# A nanobody against a MarR family regulator

The target was a DNA-binding MarR family transcriptional regulator from Pseudorhizobium flavum.

Target sequence: MPDDVRISGPVMLVLSALGATRNGICGNEILLTTGLDSGSLDPVLTQLERDGWVESDWEDIDPSELERPKRRLYALSDLGRSKTEQLLANLFQFAG

Starting nanobody, numbered sequentially along the chain: EVQLVESGGGLVQPGGSLRLSCVGSGRTSGILIVGWYRQAPGQEPEFLARIFVIGTTQYADSVKGRFTISRDLAKSTVYLQMDYLKPEDTAVYYCNAAIFGDDEGAWGQGTQVTVSS

Backbone model:
Amino acid sequence: MPDDVRISGPVMLVLSALGATRNGICGNEILLTTGLDSGSLDPVLTQLERDGWVESDWEDIDPSELERPKRRLYALSDLGRSKTEQLLANLFQFAG
Amino acid sequence: EVQLVESGGGLVQPGGSLRLSCVGSGRTSGILIVGWYRQAPGQEPEFLARIFVIGTTQYADSVKGRFTISRDLAKSTVYLQMDYLKPEDTAVYYCNAAIFGDDEGAWGQGTQVTVSS
């Protein structure tokens, strides 16, 4: 049974955006960083969450203090970070 | 422990071209994204272009069609080709690397670009 995430260009872009920080980031920030549209981003996040590479949750902040709705934040799980590191070892050539 | 050094800045006439270089050294294997930014005196920093580890590029609308980001992996170098330069392109130009597992990333010290007759 194939248990691995299918690795595509959009998947690698999303993993790069999430891998650049340990903090959660919202979907809008992922769109801005990657240049993907929501039609491309939503399936990637769904796949990554389903396979346990990405976790998400609502901001833990009082909305009345923020003057805006809570945002959904996404981050790499420990599994996702491990898998991303593996993928980078196979791709990255920017070394001195 | 990634170090970035920019070079290639200088004085150029309007309509001219420059190519900036960003040379990386140290533990560069974790670099996810390399980007170019600029800051003019009294202005907020401005994103210009970025290149992802997989080779995909993205540009700010303000520079599309004039600026091109590229890389030479064998030299650990990312370039910014800047064509048809205008006086409003005058700024200090910085490269930045977003690094897997390192929330601070890395910034170069900057290189001055001055577009003036």

None of these binders was made or assayed, so every structure and outcome below is a prediction.

## CDR1 and CDR2 against the target's helices

Trial 1 introduced p.Gly30Arg into CDR1 of the starting nanobody, and predicted affinity was higher. Gly30 had made no consistent contact, whereas the arginine formed a salt bridge with Glu85 on a target helix. The gain probably came from giving that carboxylate a positively charged partner. This variant became the parent sequence, the basis for further edits and comparisons.

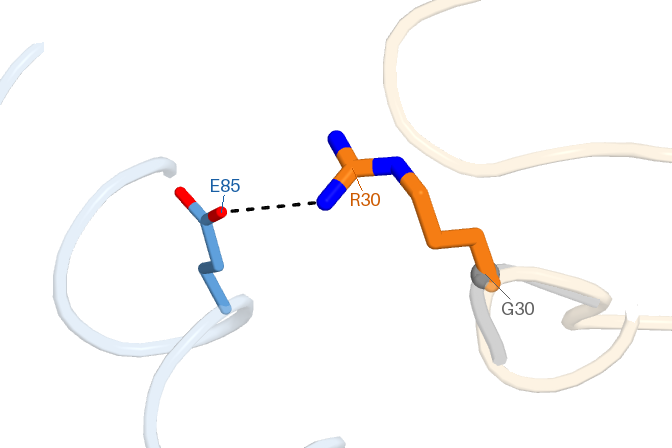
The p.Gly30Arg edit beside target Glu85, with the old side chain gray, the new one orange and target residues blue. Only one of the repeated predictions is pictured each time, with dashes for its possible hydrogen bonds; the discussion ignores those that don't recur across predictions.

In trial 2, p.Val53Trp in CDR2 made the modelled interface deteriorate. Valine had rested against the target's Leu88, Leu91 and Phe92. Tryptophan kept the leucines, reached Met12 and hydrogen-bonded to Ser16, but gave up Phe92. Binder Ser29 also lost target Phe92, and binder Ile54 lost target Gly9, suggesting that the bulky indole displaced its neighbours. Valine was retained.

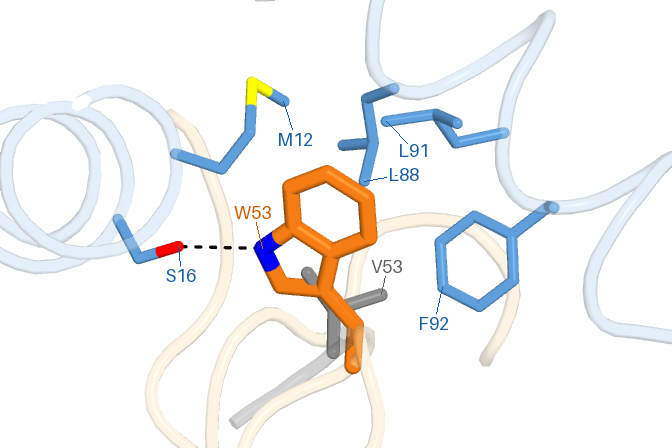
The p.Val53Trp edit with target Met12, Ser16, Leu88, Leu91 and Phe92.

Trial 3, p.Ile33Arg in CDR1, was predicted to impair binding severely. Isoleucine had lain against target Ser16. Arginine hydrogen-bonded to that serine's side chain and backbone and touched target Thr33, but binder Phe52 lost Thr33, and binder Val53 lost the target's Leu88 and Leu91. The new polar bonds apparently could not repay the disturbed CDR2 packing, and the edit was dropped.

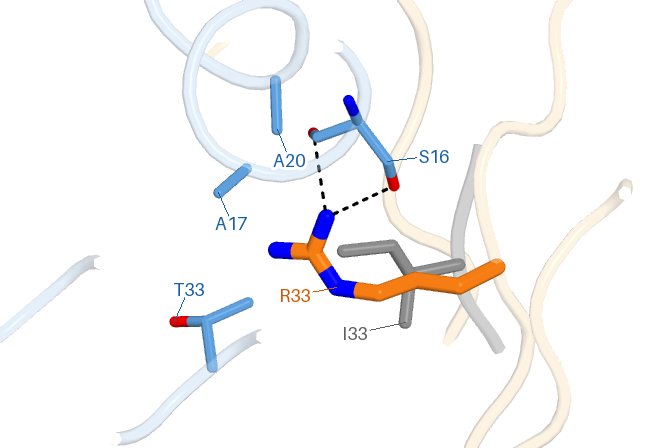
The p.Ile33Arg edit with target Ser16, Ala17, Ala20 and Thr33.

## CDR3 and the target's Thr21–Asn23 loop

With p.Ile99Ala in CDR3, trial 4 ranked lower than the parent sequence. Both side chains only grazed the target's Gly19 and Ala20, so the contacts did not explain the loss. Isoleucine, which was kept, may have helped support the shape of CDR3.

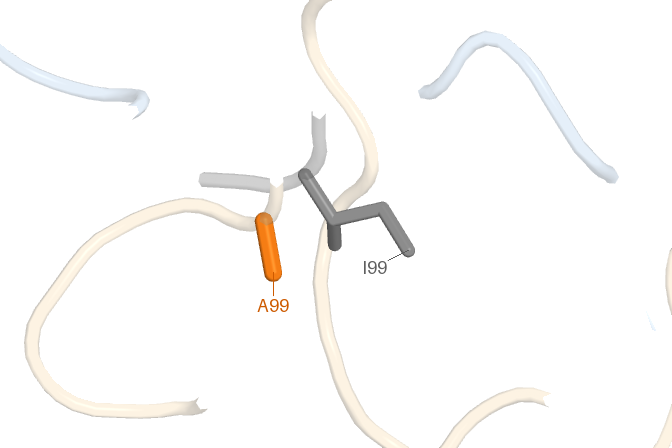
The p.Ile99Ala edit, with no target residue close enough to be drawn.

Trial 5 placed p.Asp103Ser in CDR3, and predicted affinity was lower. Aspartate had lain against Thr21 and Arg22 in a target loop and hydrogen-bonded to the Arg22 backbone. Serine kept none of this and merely brushed target Ala20. Shorter and uncharged, it seemed unable to engage the loop, and aspartate stayed.

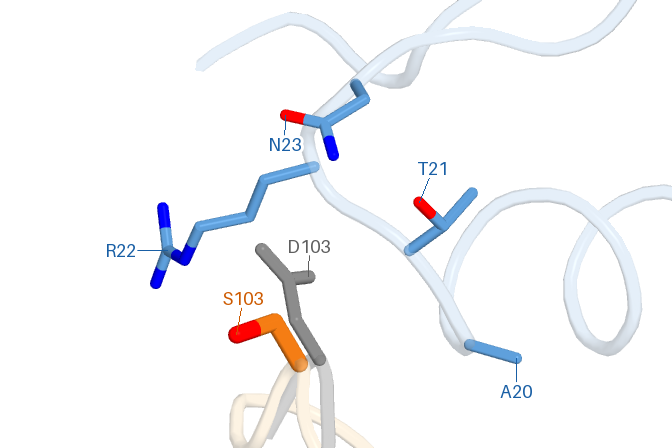
The p.Asp103Ser edit with target Ala20, Thr21, Arg22 and Asn23.

## The CDRs around target Leu13, Ser16 and Arg22

Trial 6 combined p.Ser29Met, p.Ile54Asp and p.Asp103Pro, one in each CDR, and ranked far lower. The variant could not be placed reliably on the target and was discarded. In the parent sequence, Ser29 had touched target Phe92, Ile54 had covered target Gly9, Met12 and Leu13, and Asp103 had held the loop. A carboxylate on that nonpolar patch was a plausible liability, as was a proline constraining CDR3, but their effects could not be separated.

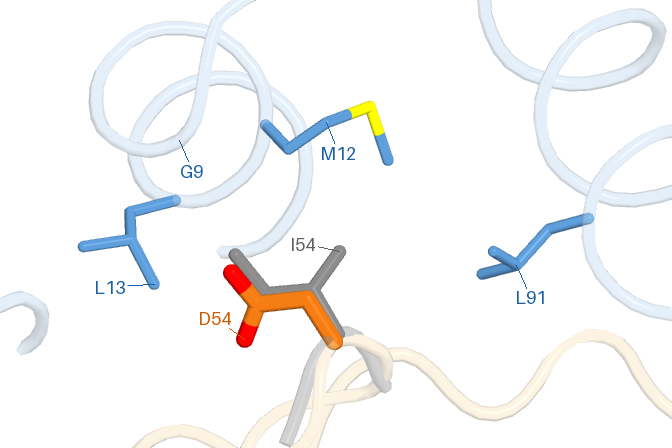
The p.Ile54Asp edit, laid onto the earlier design's pose, with target Gly9, Met12, Leu13 and Leu91.

The CDR1 edit p.Leu32Gln, in trial 7, was expected to give a much weaker binder. Binder Leu32 had nestled among the target's Ser16, Gly19, Ala20 and Leu88, and with glutamine no dependable binding arrangement emerged. This largely nonpolar surface probably offered little compensation for burying an amide. Leucine remained.

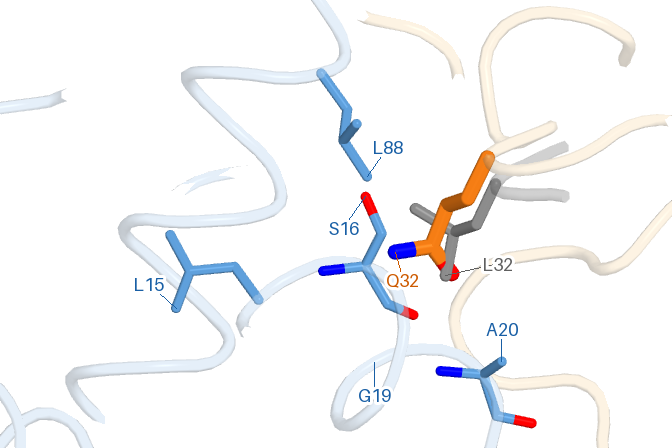
The p.Leu32Gln edit with target Leu15, Ser16, Gly19, Ala20 and Leu88.

Trial 8 tried p.Asp103Glu, and predicted affinity was essentially unchanged. Glutamate stayed against target Thr21 but lacked aspartate's contact and backbone hydrogen bond with Arg22. Taken with the serine result, this suggested that an acidic side chain reaching the loop mattered more than that particular bond. The parent sequence kept aspartate.

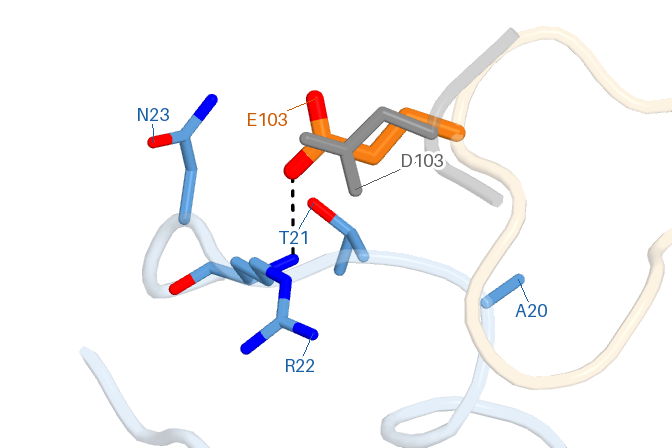
The p.Asp103Glu edit with target Ala20, Thr21, Arg22 and Asn23.

## The surface around target Gly19 and Leu88

In trial 9, p.Ile33Val, p.Ile54Leu and p.Phe100Tyr together were predicted to impair binding greatly. The original side chains had met, respectively, target Ser16, the Gly9–Met12–Leu13 patch, and a surface formed by Gly19, Arg81, Thr84, Glu85 and Leu88. The variant's position on the target was too uncertain to read new contacts. Each edit was chemically conservative, yet together they may have spoiled a close fit. None could be blamed alone, and none was kept.

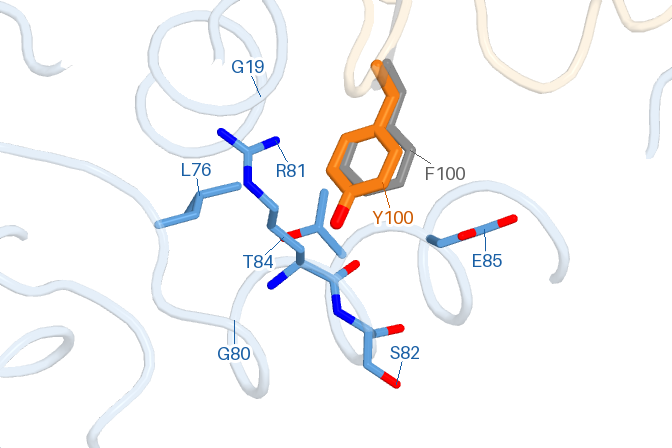
The p.Phe100Tyr edit with target residues including Gly19, Leu76, Arg81, Thr84 and Glu85.

Trial 10 made p.Leu32Thr, and the modelled interface deteriorated sharply. Threonine still touched the target's Ser16 and Leu88 but no longer reached Gly19 or Ala20, while binder Phe100 picked up target Leu76. As with glutamine, a more polar replacement fared badly, implying that the site needed leucine's hydrophobic bulk. The edit was rejected.

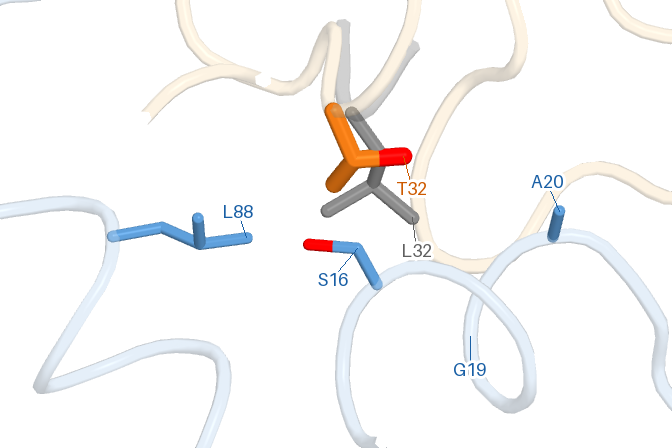
The p.Leu32Thr edit with target Ser16, Gly19, Ala20 and Leu88.

For p.Phe100Leu in CDR3, trial 11 predicted a stronger binder. Leucine met the same target residues as phenylalanine: Gly19, Arg81, Thr84, Glu85 and Leu88. Nearby, target Ala20 exchanged binder Leu32 for binder Ala98, binder Gly101 lost its backbone hydrogen bond to target Gly19, and binder Asp103 left target Thr21. These shifts did not readily explain the gain, though a smaller aliphatic side chain may have fitted more comfortably than the ring. Leu100 joined Arg30 in the parent sequence.

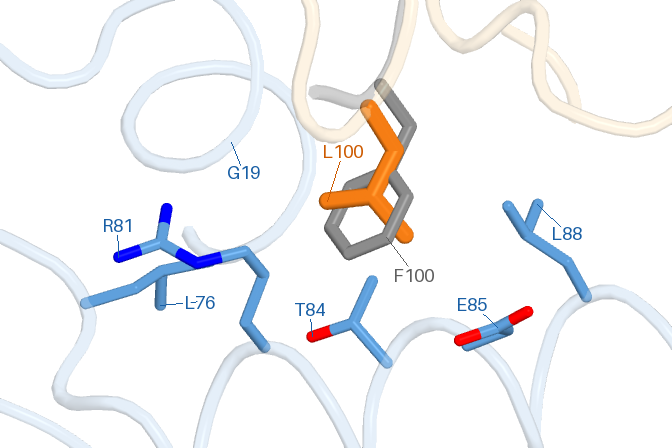
The p.Phe100Leu edit with target Gly19, Leu76, Arg81, Thr84, Glu85 and Leu88.

## CDR2 and the target's Leu32–Gly35 segment

Trial 12 brought together p.Arg30Gln, p.Phe52Asp and p.Gln58Leu, and predicted affinity was far lower. No credible complex was obtained, so the edits were abandoned. They removed the charge paired with target Glu85, the ring lying on target Leu13, Ser16 and Thr33, and the amide bonded to the backbone of target Leu32. Putting a charge in place of the ring looked especially costly, but the trial did not isolate it.

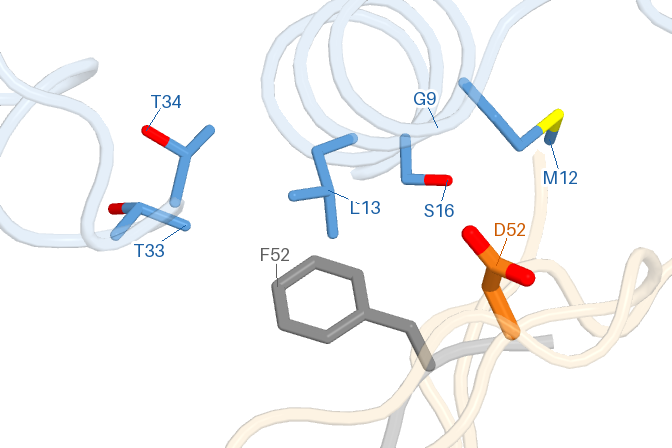
The p.Phe52Asp edit with target Gly9, Met12, Leu13, Ser16, Thr33 and Thr34.

The combination of p.Ser29Leu, p.Arg30Tyr and p.Phe52Leu in trial 13 ranked far below the parent sequence and was set aside. Again the docking was unreliable. Binder Ser29 had touched target Phe92, binder Arg30 had paired with Glu85, and binder Phe52 had covered Leu13, Ser16 and Thr33. Keeping position 52 hydrophobic was not enough in this company. Both this trial and the previous one changed Arg30 and Phe52 together, leaving their separate contributions unresolved.

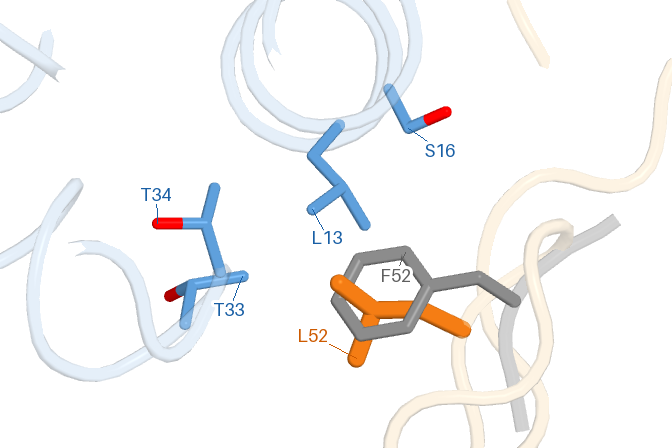
The p.Phe52Leu edit with target Leu13, Ser16, Thr33 and Thr34.

In trial 14, with p.Thr57Ile and p.Gln58Val in CDR2 and p.Gly101Asn in CDR3, the modelled interface improved. Position 57 made no persistent contact before or after. Val58 gave up glutamine's hydrogen bond to the backbone of target Leu32 and only skimmed the Leu32–Gly35 segment. Where Gly101 had been marginal, Asn101 made a backbone-to-backbone hydrogen bond with target Gly19, bonded through its backbone to Arg22 and also hydrogen-bonded to Arg81.

Elsewhere, binder Leu32 regained target Ala20 as Ala98 lost it, binder Phe52 reached target Thr34, and binder Asp103 hydrogen-bonded to target Thr21. The network around Asn101 was an attractive explanation, but no edit was tested alone. All three entered the parent sequence.

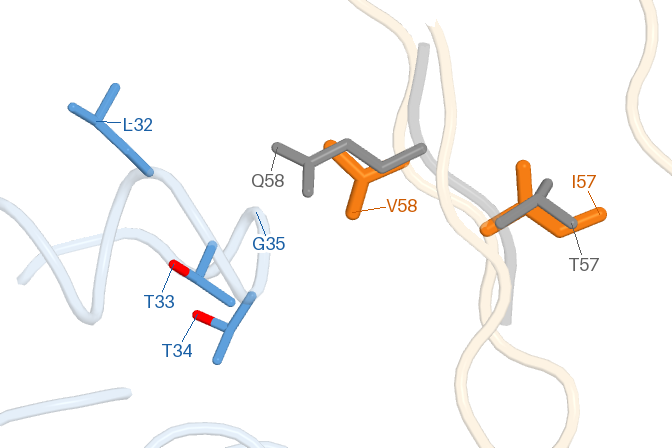
The p.Gln58Val and p.Thr57Ile edits with target Leu32, Thr33, Thr34 and Gly35.

## CDR1 and its surroundings

Trial 15, p.Ile31Tyr in CDR1, was predicted to impair binding. Neither residue did more than brush target Leu88, although binder Asp103 lost its packing against target Thr21. Local contacts offered no explanation, and the larger ring may have acted indirectly through loop shape. Isoleucine was kept.

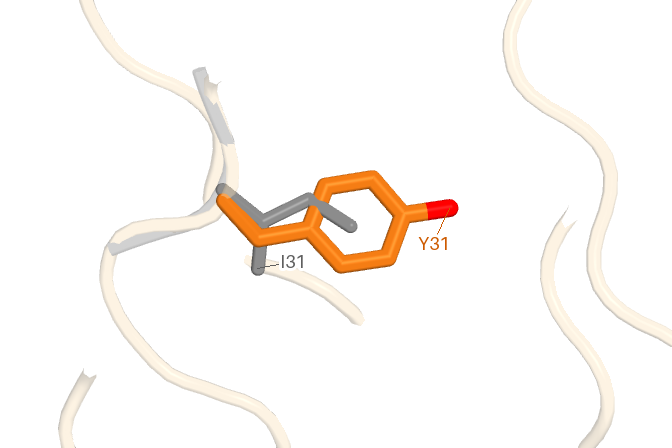
The p.Ile31Tyr edit, with no target residue near enough to be shown.

With p.Ser29Ala, p.Ile33Met and p.Asp103Glu, trial 16 ranked about level with the parent sequence, which stayed as it was. Ala29, like serine by this stage, only skirted target Leu88 and Phe92. Met33 leaned on target Thr33 instead of Ser16. Glu103 preserved aspartate's interactions with target Thr21 and the Arg22 backbone and added a hydrogen bond to Asn23. Either acid again seemed acceptable, and uncharged methionine appeared tolerable where arginine had not been, although opposing effects could have cancelled.

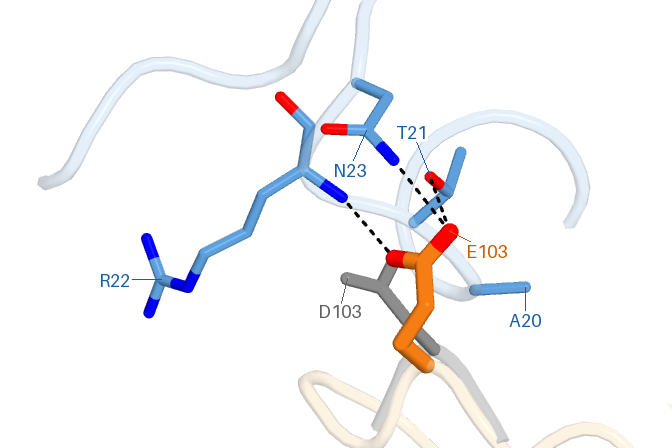
The p.Asp103Glu edit with the target's Ala20, Thr21, Arg22 and Asn23.

## The target helix from Arg81 to Phe92

Trial 17 substituted p.Val53Pro and was expected to yield a weaker binder. Of valine's target partners, Leu88, Leu91 and Phe92, proline retained only Leu88, and it may also have constrained the CDR2 backbone. Since tryptophan had also lost Phe92 and ranked lower, this patch appeared to suit valine's compact, branched shape. Valine stayed.

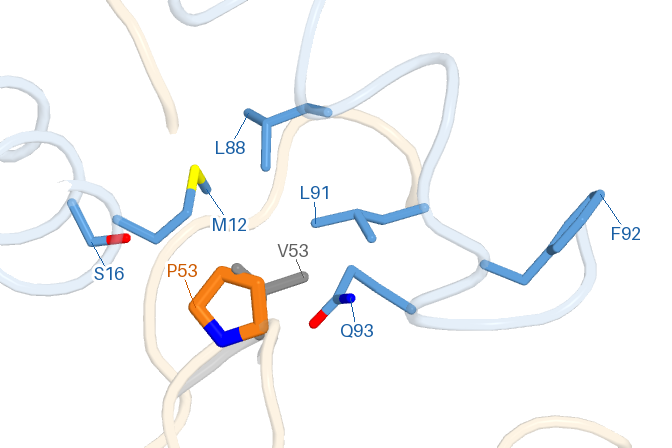
The p.Val53Pro edit with target residues including Leu88, Leu91 and Phe92.

After p.Asn101Asp in trial 18, the modelled interface was neither appreciably better nor worse. Aspartate kept the backbone hydrogen bond to target Gly19 and replaced asparagine's hydrogen bonds to Arg22 and Arg81 with salt bridges and close packing. The cost of desolvating a charge may have offset the added attraction. Asparagine was retained.

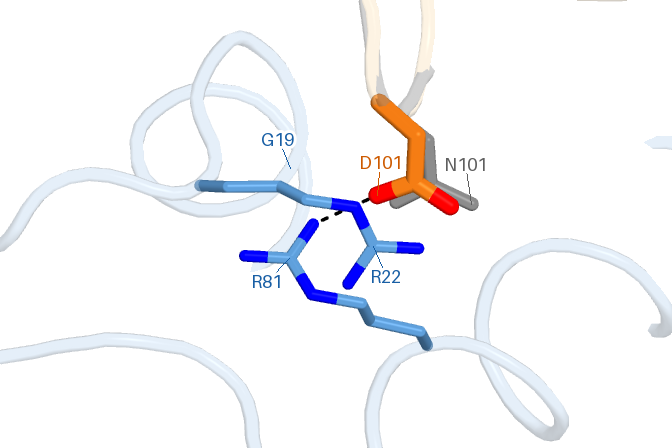
The p.Asn101Asp edit with target Gly19, Arg22 and Arg81.

Trial 19 reversed a charge with p.Arg30Glu, and predicted affinity was lower. The salt bridge to target Glu85 disappeared, leaving glutamate in only glancing contact with Leu88. This mirrored the first trial and supported a preference for positive charge opposite Glu85. Arginine remained.

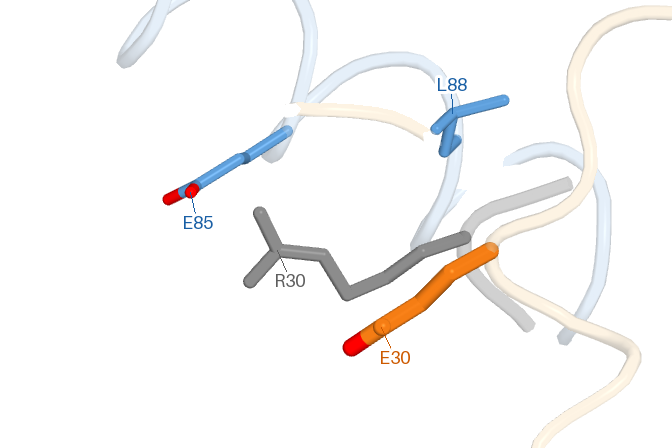
The p.Arg30Glu edit with target Glu85 and Leu88.

## The complex as a whole

The best design was the one from trial 14, carrying p.Gly30Arg, p.Thr57Ile, p.Gln58Val, p.Phe100Leu and p.Gly101Asn. It ranked far higher than the starting nanobody, and its interface was modelled with confidence.

Final sequence: EVQLVESGGGLVQPGGSLRLSCVGSGRTSRILIVGWYRQAPGQEPEFLARIFVIGTIVYADSVKGRFTISRDLAKSTVYLQMDYLKPEDTAVYYCNAAILNDDEGAWGQGTQVTVSS

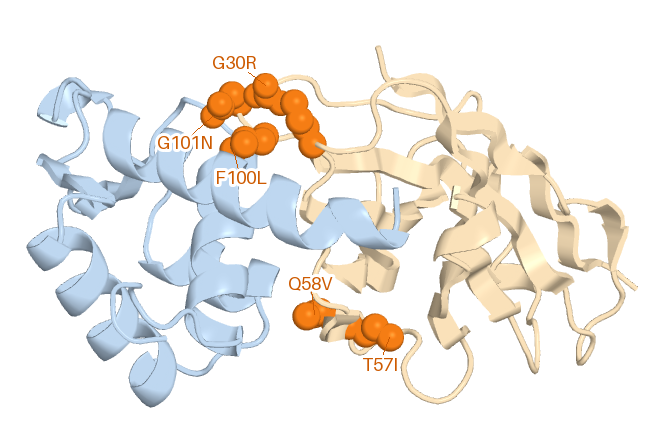
The final complex, with the target pale blue, the binder pale orange and side chains that differ from the start as orange spheres.

The predictions favored a closely fitted hydrophobic centre. Binder Leu32 lay among target Ser16, Gly19, Ala20 and Leu88, with binder Ile33 also against Ser16. Binder position 53 preferred valine against target Leu88, Leu91 and Phe92, and position 100 preferred leucine to phenylalanine beside target Gly19, Thr84, Glu85 and Leu88. The binder's Phe52, Ile54 and Thr56 gathered around target Leu13, though the first two were changed only in combinations and the third never.

Around that centre, the predictions favored matched polar groups: arginine at binder position 30 for target Glu85, asparagine or aspartate at 101 for Gly19, Arg22 and Arg81, and an acid at 103 for the Thr21–Arg22 loop. Binder Arg50, never edited, hydrogen-bonded to the backbone of target Leu32 and Thr33.

They disfavored polar replacements at binder position 32, arginine at 33, tryptophan or proline at 53, serine at 103 and negative charge at 30. Even Ile31 and Ile99, which hardly met the target, were better left in place. Above all, extra hydrogen bonds did not raise predicted affinity when they came at the expense of the central packing.